Mutations in a minibinder against a Vibrio cyclic AMP receptor-like protein

The target is a cyclic AMP receptor-like protein from Vibrio: MEKNQTEGQSELLSSSFEQLDPSLRAKLEGTQSKVLYAEKQYIHYAGDEAKHLFFVNRGAVRITKCSESGKEFIIKDLTQGEWFGVIGCFGGGTRPNDAIALAETELIQFSLTDFMAVADQNPQLWHCISHQLAQYVVHYNRRLEDIVFQPLMERTKAMLAQLSRWQNTDTLAMSQMDLACLLGVTKEAVGLQLNKLQAEGVISLGYKKIHIHASFDRNPTV

The starting minibinder is: SEEYLRFLLAAISVYRFAKRLLKKFREEGDKNRAEQAKAVAENVYALIEDAYDLYLRYKALEEANS

The predicted pose of the binder on its target:
Amino acid sequence: MEKNQTEGQSELLSSSFEQLDPSLRAKLEGTQSKVLYAEKQYIHYAGDEAKHLFFVNRGAVRITKCSESGKEFIIKDLTQGEWFGVIGCFGGGTRPNDAIALAETELIQFSLTDFMAVADQNPQLWHCISHQLAQYVVHYNRRLEDIVFQPLMERTKAMLAQLSRWQNTDTLAMSQMDLACLLGVTKEAVGLQLNKLQAEGVISLGYKKIHIHASFDRNPTV
Amino acid sequence: SEEYLRFLLAAISVYRFAKRLLKKFREEGDKNRAEQAKAVAENVYALIEDAYDLYLRYKALEEANS
């Protein structure tokens, strides 16, 4: 079965700004400027009017959002060859997120108005942007999956610690199916969590047994 | 063009998923995960709006050049 795919990252970068037709690149160069950002310098804030598109020429950018409770969520990290700042640009919108440089970062920025004027004459440019947006959809789906599964990992850890305490032992006599029933989930779901814990070296899995090692973090009170 | 519509449908699916999770976590009183689901829903909604505008521009450009 030949599912081996392209050397992906090189091919993805090849659809970037440098891969555009030279005459199209020349048109865009008339609308661009290069801006240098220091580590931890904000590029834009959530709520800002979206006036520019950005391309990461060098360095790295973190897209974040602050929740109502004050928690900072990392939306996505971007590296060389990636575009950002497209979300919120069309229809007179505002930036949905903050953007901050993770290191010394050089961005190529484009006036949104001038960029759209060029792109309206050159569909290759819209294709590049749409490809980047497709990658964002995949990323957001993975974030939702992470949201769902994070609580199960914490519940799994807590249940193991509780069972160890109740049985007064670090070697639990139980199957993975028994644990799944206690947690109210499928065997496959809890199995994924247990395999991660075993790979980290904090538990060992055996036939109808789960051994908890000293390295296991038992939710310290301080 | 058809590829673009598949993209939009995928984004709408992700948005609906985020909204279902938001409702679920609010009903369970899990404020932290509700806030995370809400943040994703808001970003995907903005993404859908931009993608739809891009789709209309791309379709019009294809028709002008055909």

All structures and outcomes described here are computed rather than measured, and real binding may differ.

Round 1 puts asparagine in place of Glu35 in the binder's second helix. The glutamate hydrogen-bonds to target Ser67 and Ser69, touches Phe73 and lies near the like charge of Glu68. Predicted binding is about the same, so the starting design remains the current lead. Asn35 only grazes target Ser67, and binder Asn32 loses its hydrogen bond to target Lys71. Relief of charge repulsion may offset the lost bonds.

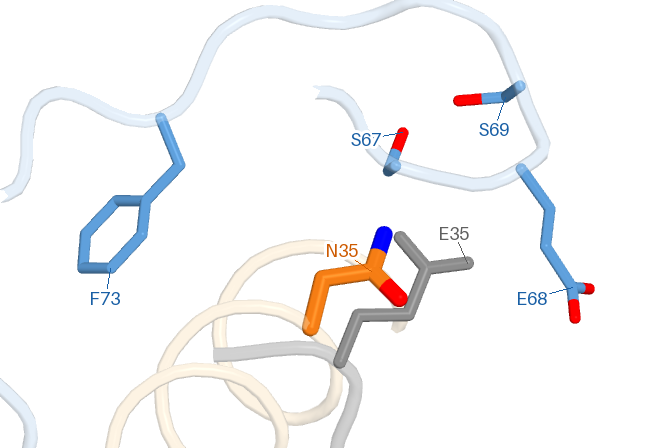
Asparagine (orange) in place of Glu35 (gray), with target Ser67, Glu68, Ser69 and Phe73 (blue). Only one of the repeated predictions is pictured each time, with dashes for its possible hydrogen bonds; the description keeps to bonds found in a majority of the models.

Round 2 puts arginine in place of Leu54 and proline in place of Leu61, both in the second helix. Leu54 rests against target Phe90 and Trp126, and Leu61 against target Asp120 and Pro123. The variant is predicted to bind more weakly and is dropped. It has no reliable modelled position, but a charge in a hydrophobic patch or a proline in a helix could each be costly.

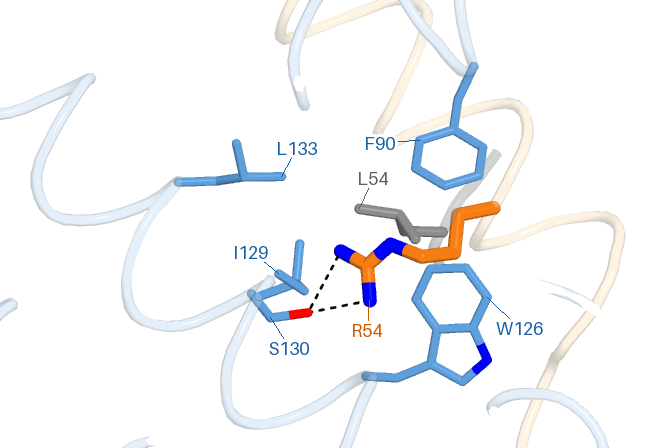
Arginine in place of Leu54, with target Phe90 and Trp126.

Round 3 changes the first helix, with leucine in place of Val14 and tyrosine in place of Ala18. The valine contacts target Tyr140 and Asn141, and the alanine target Leu144. This design is predicted to bind much more weakly and is discarded. Its placement is uncertain; either larger side chain may crowd the facing target helix.

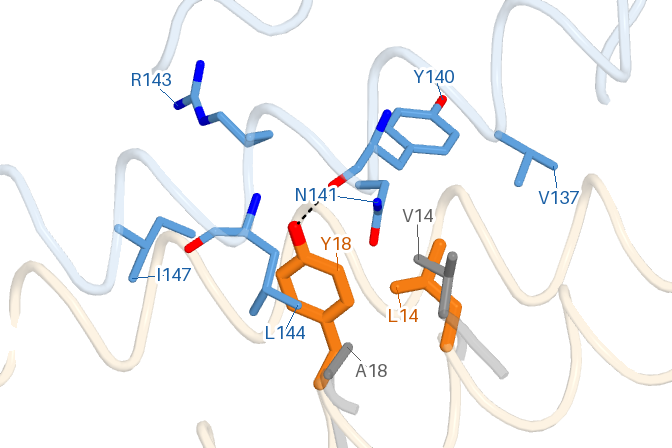
Leucine in place of Val14 and tyrosine in place of Ala18, with target Tyr140, Asn141 and Leu144.

Round 4 tests tyrosine in place of Asp50 and valine in place of Arg57, in the second helix. Asp50 hydrogen-bonds to the target backbone at Ile87, Gly88 and Phe90, while Arg57 forms a salt bridge with target Asp120 and touches Met116 and Trp126. Predicted binding is much weaker, and the current lead stands. No dependable complex emerges, plausibly because neither replacement can reproduce the charged group it displaces.

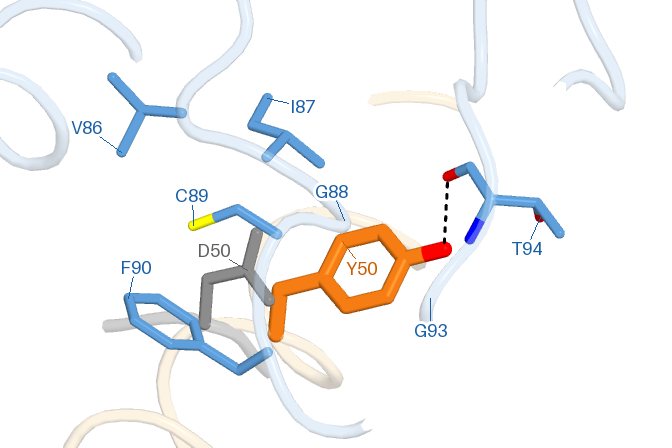
Tyrosine in place of Asp50, with target Ile87, Gly88 and Phe90.

Round 5 places aspartate in the second helix in place of Asn43, which hydrogen-bonds to target Asn97 and Tyr140. The variant is predicted to bind more tightly and becomes the current lead. Asp43 keeps those bonds and adds a salt bridge to target Lys65, so the gain probably comes from adding a complementary charge without changing shape. Elsewhere, binder Glu3 and Arg33 gain hydrogen bonds to target Ser130 and the Val148 backbone, respectively.

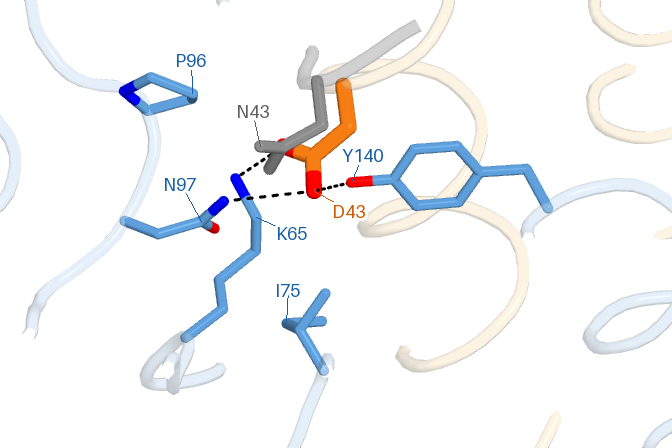
Aspartate in place of Asn43, with target Lys65, Asn97 and Tyr140.

Round 6 combines methionine in place of Gly29, a loop residue without lasting target contact, and isoleucine in place of Gln36, which meets target Phe73 and Ile147 from the second helix. The design is predicted to bind much more weakly and is set aside. It cannot be placed with confidence. The loop may need glycine's flexibility, or the branched isoleucine may fit poorly.

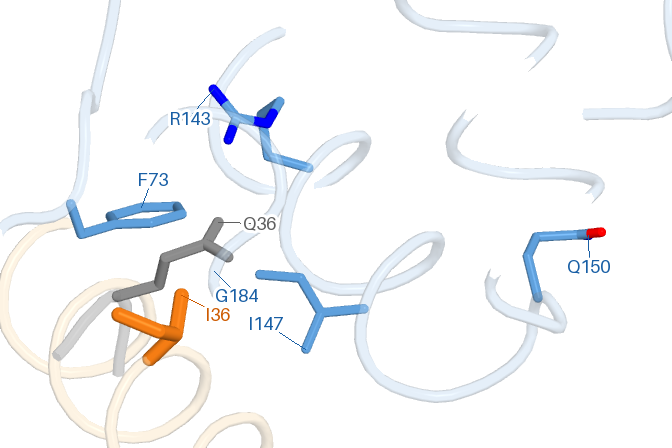
Isoleucine in place of Gln36, with target Phe73 and Ile147.

Round 7 puts phenylalanine in place of Tyr4 and lysine in place of Arg57. Tyr4, in the first helix, touches target Trp126 and Ser130 and hydrogen-bonds to the Trp126 backbone; Arg57 pairs with target Asp120. The result is predicted to bind more weakly, and neither mutation is kept. Phe4 only brushes target Ser130, while Lys57 retains target Met116 but loses Trp126 and the salt bridge. Although both mutations are conservative, each removes a polar interaction that may matter.

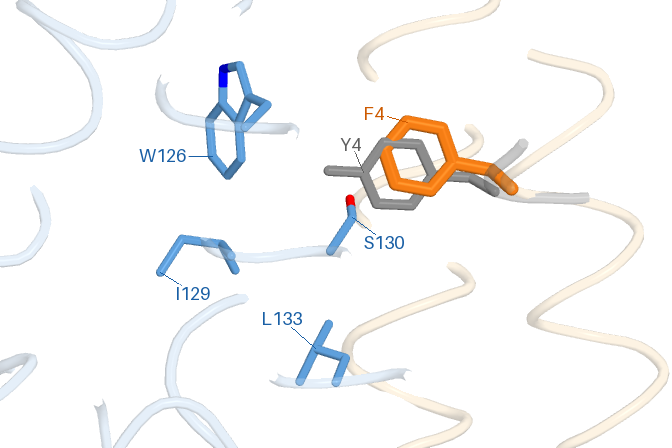
Phenylalanine in place of Tyr4, with target Trp126 and Ser130.

Round 8 tests threonine in place of Val44, a second-helix residue lying against target Tyr140. Predicted binding is essentially unchanged, and valine stays. Thr44 makes the same contact, probably because the two side chains are so alike in size and branching.

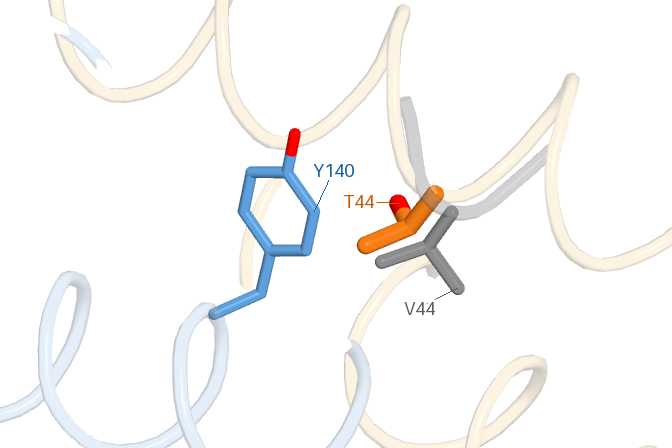
Threonine in place of Val44, with target Tyr140.

Round 9 introduces phenylalanine in place of Val14, which faces target Tyr140 and Asn141. With this mutation alone, the binder is predicted to bind much more weakly, so it is rejected. No trustworthy contacts can be assigned, but the result suggests too little room for an aromatic ring between the helices.

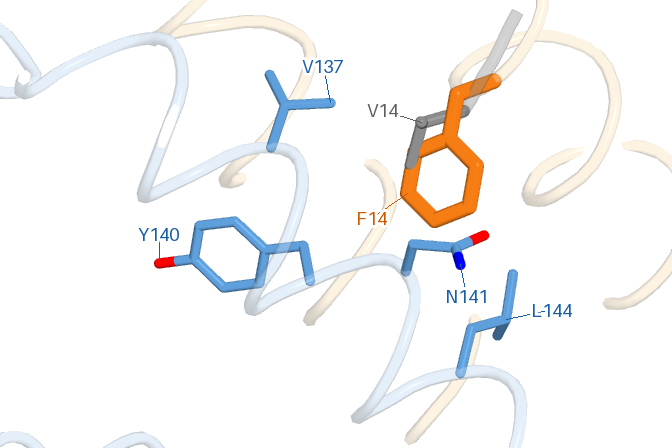
Phenylalanine in place of Val14, with target Tyr140 and Asn141.

Round 10 puts phenylalanine in place of Leu47, which reaches from the second helix to target Ile87 and Tyr136. The variant is predicted to bind much more weakly, and leucine is retained. The bound arrangement is unresolved. A rigid, flat ring may not fit where leucine does, even though both are hydrophobic.

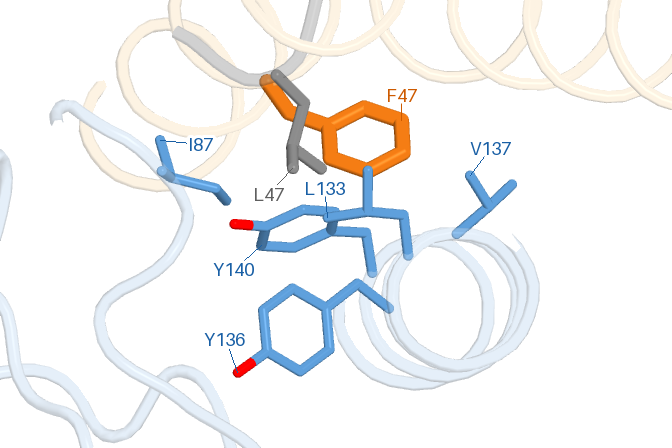
Phenylalanine in place of Leu47, with target Ile87, Leu133 and Tyr136.

Round 11 tries aspartate in place of Glu42, a second-helix salt-bridge partner of target Lys65. The variant is predicted to bind about as tightly as the current lead and is not adopted. The shorter Asp42 scarcely reaches the lysine, and binder Lys38 loses its salt bridge to target Glu68. These pairs may contribute little, perhaps because binder Asp43 also engages the lysine.

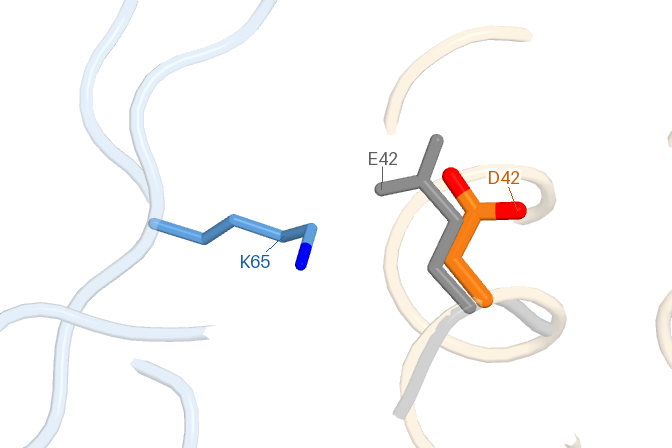
Aspartate in place of Glu42, with target Lys65.

Round 12 alters the second helix with glutamate in place of Asn32 and tyrosine in place of Val44. Asn32 lightly touches target Lys71 and Phe73, and Val44 contacts target Tyr140. Predicted binding is much weaker, and both mutations are dropped. The variant finds no convincing position. Since the similarly sized threonine is tolerated at position 44, tyrosine's bulk is a plausible cause, though Glu32 may contribute.

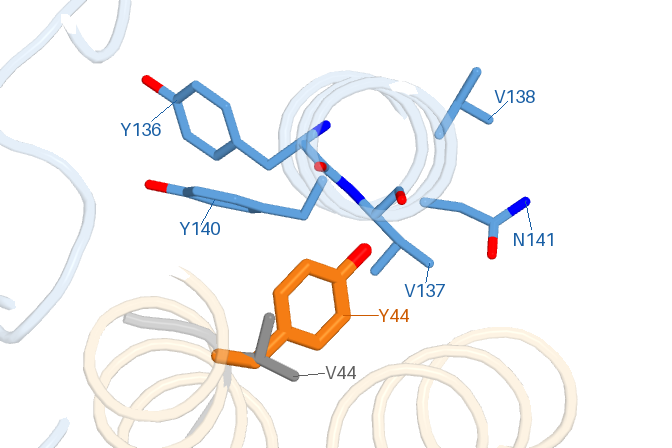
Tyrosine in place of Val44, overlaid on the earlier design's pose, with target Val137 and Tyr140.

Round 13 pairs tryptophan in place of Tyr4 with asparagine in place of Asp30. The tyrosine contacts target Trp126 and Ser130, whereas the aspartate sits in a loop with no regular target partner. This design is predicted to bind more weakly and is not kept. Trp4 lies against target Ser130 and Leu133 but lacks the hydrogen bond and packing with Trp126, and Asn30 gains no partner. The altered ring may be responsible, although an effect on the loop cannot be excluded.

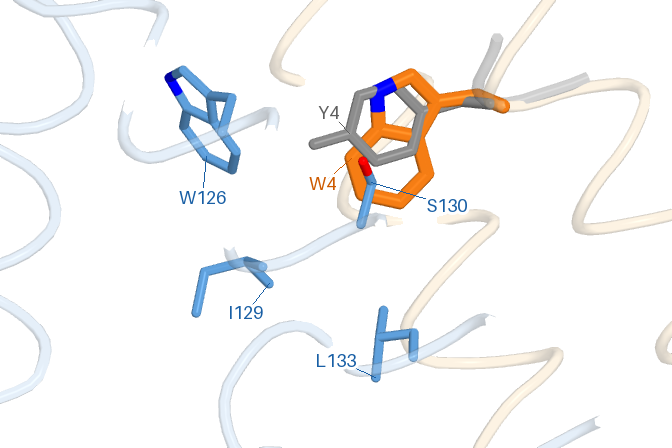
Tryptophan in place of Tyr4, with target Trp126, Ser130 and Leu133.

Round 14 puts leucine in place of Phe7, which meets target Leu133 and Ala134 from the first helix. The variant is predicted to bind more tightly and becomes the current lead, carrying Asp43 with it. Leu7 keeps these contacts and adds target Ser130, so the smaller side chain may sit more comfortably against the target helix. The contacts explain this only partly, since others disappear, including the hydrogen bond from binder Tyr4 to target Trp126.

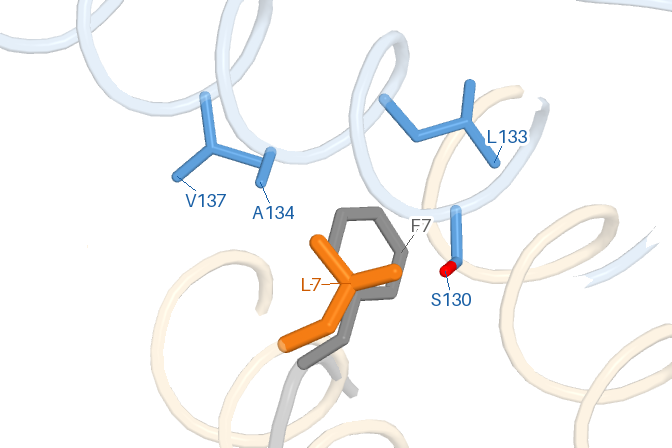
Leucine in place of Phe7, with target Ser130, Leu133 and Ala134.

Round 15 tests isoleucine in place of Ala39 and serine in place of Asp53, both in the second helix. The alanine touches target Lys65 and the aspartate target Phe90. The design is predicted to bind more tightly, and both mutations enter the current lead. Ile39 settles against target Ser67 and Phe73, Ser53 hydrogen-bonds to the backbone of target Phe90, and binder Tyr4 regains its bond to target Trp126. Fuller hydrophobic packing and the added bonds could both help, but the mutations' contributions cannot be separated.

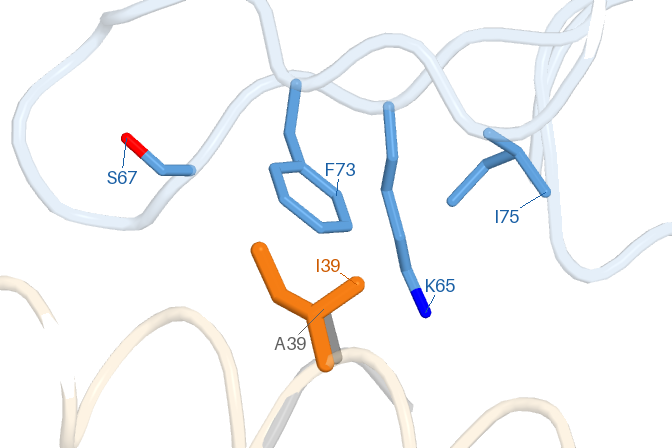
Isoleucine in place of Ala39, with target Lys65, Ser67 and Phe73.

Round 16 introduces histidine in place of Val14, still opposite target Tyr140 and Asn141. The variant is predicted to bind more weakly, so valine stays. His14 contacts target Val137, Asn141 and Leu144 but not Tyr140, and binder Ala18 and Leu21 lose their hold on target Leu144. The ring appears to disturb neighbouring packing, which new contacts elsewhere do not make up for.

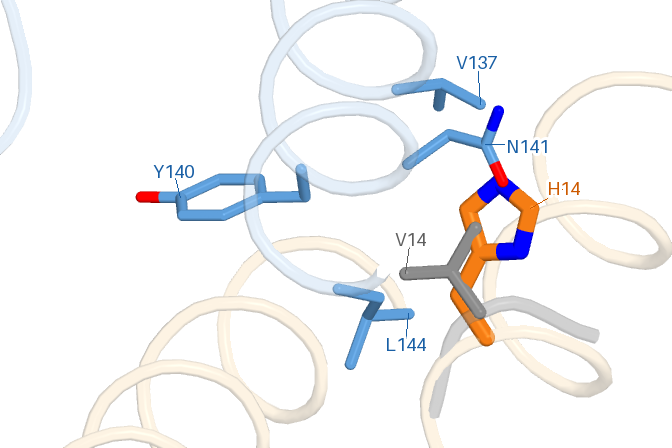
Histidine in place of Val14, with target Val137, Tyr140, Asn141 and Leu144.

Round 17 combines tyrosine in place of Val14 with valine in place of Leu47. Val14 touches target Tyr140 and Asn141, while Leu47 now spans target Ile87, Leu133, Tyr136 and Val137. The design is predicted to bind much more weakly and is discarded. Tyr14 exchanges target Tyr140 for Val137, and Val47 reaches only target Ile87. Crowding at one site and underfilling at the other may both contribute.

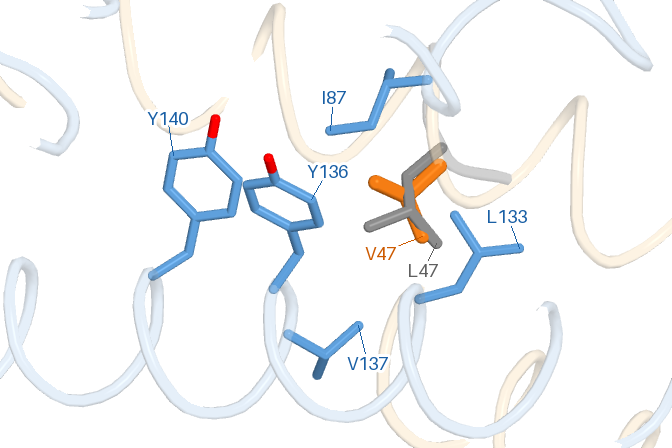
Valine in place of Leu47, with target Ile87, Leu133, Tyr136 and Val137.

The best design overall is that of round 15, which carries Leu7, Ile39, Asp43 and Ser53 and is predicted to bind much more tightly than the starting design, with a confidently modelled interface.

Its sequence is: SEEYLRLLLAAISVYRFAKRLLKKFREEGDKNRAEQAKIVAEDVYALIEDAYSLYLRYKALEEANS

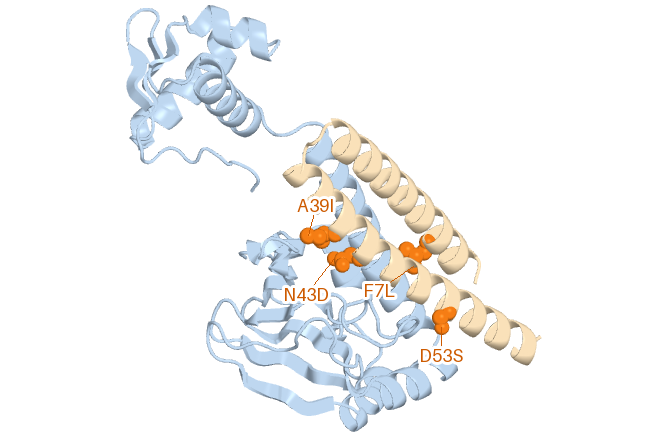
The final complex, with the target pale blue, the binder pale orange and side chains that differ from the start as orange spheres.

The predictions favor a binder that fits closely sized hydrophobic side chains along the target's helical surface from Trp126 to Val148. On the binder, this means leucine rather than phenylalanine at positions 7 and 47, valine at 14, and valine or the similarly shaped threonine at 44. They also favor aspartate at binder position 43, which joins target Lys65, Asn97 and Tyr140, and isoleucine at 39 together with serine at 53. Binder Tyr4, Asp50, Leu54 and Arg57 appear worth keeping for their backbone hydrogen bonds, hydrophobic packing or salt bridge, although each is changed only alongside another mutation.

The binder's glutamates at 35 and 42 tolerate the shorter polar residues tried. The predictions chiefly disfavor added bulk at the centre of the interface, most clearly rings at positions 14 and 47 and possibly at 18 and 44, and, less certainly, shortening Leu47 or putting proline in the second helix.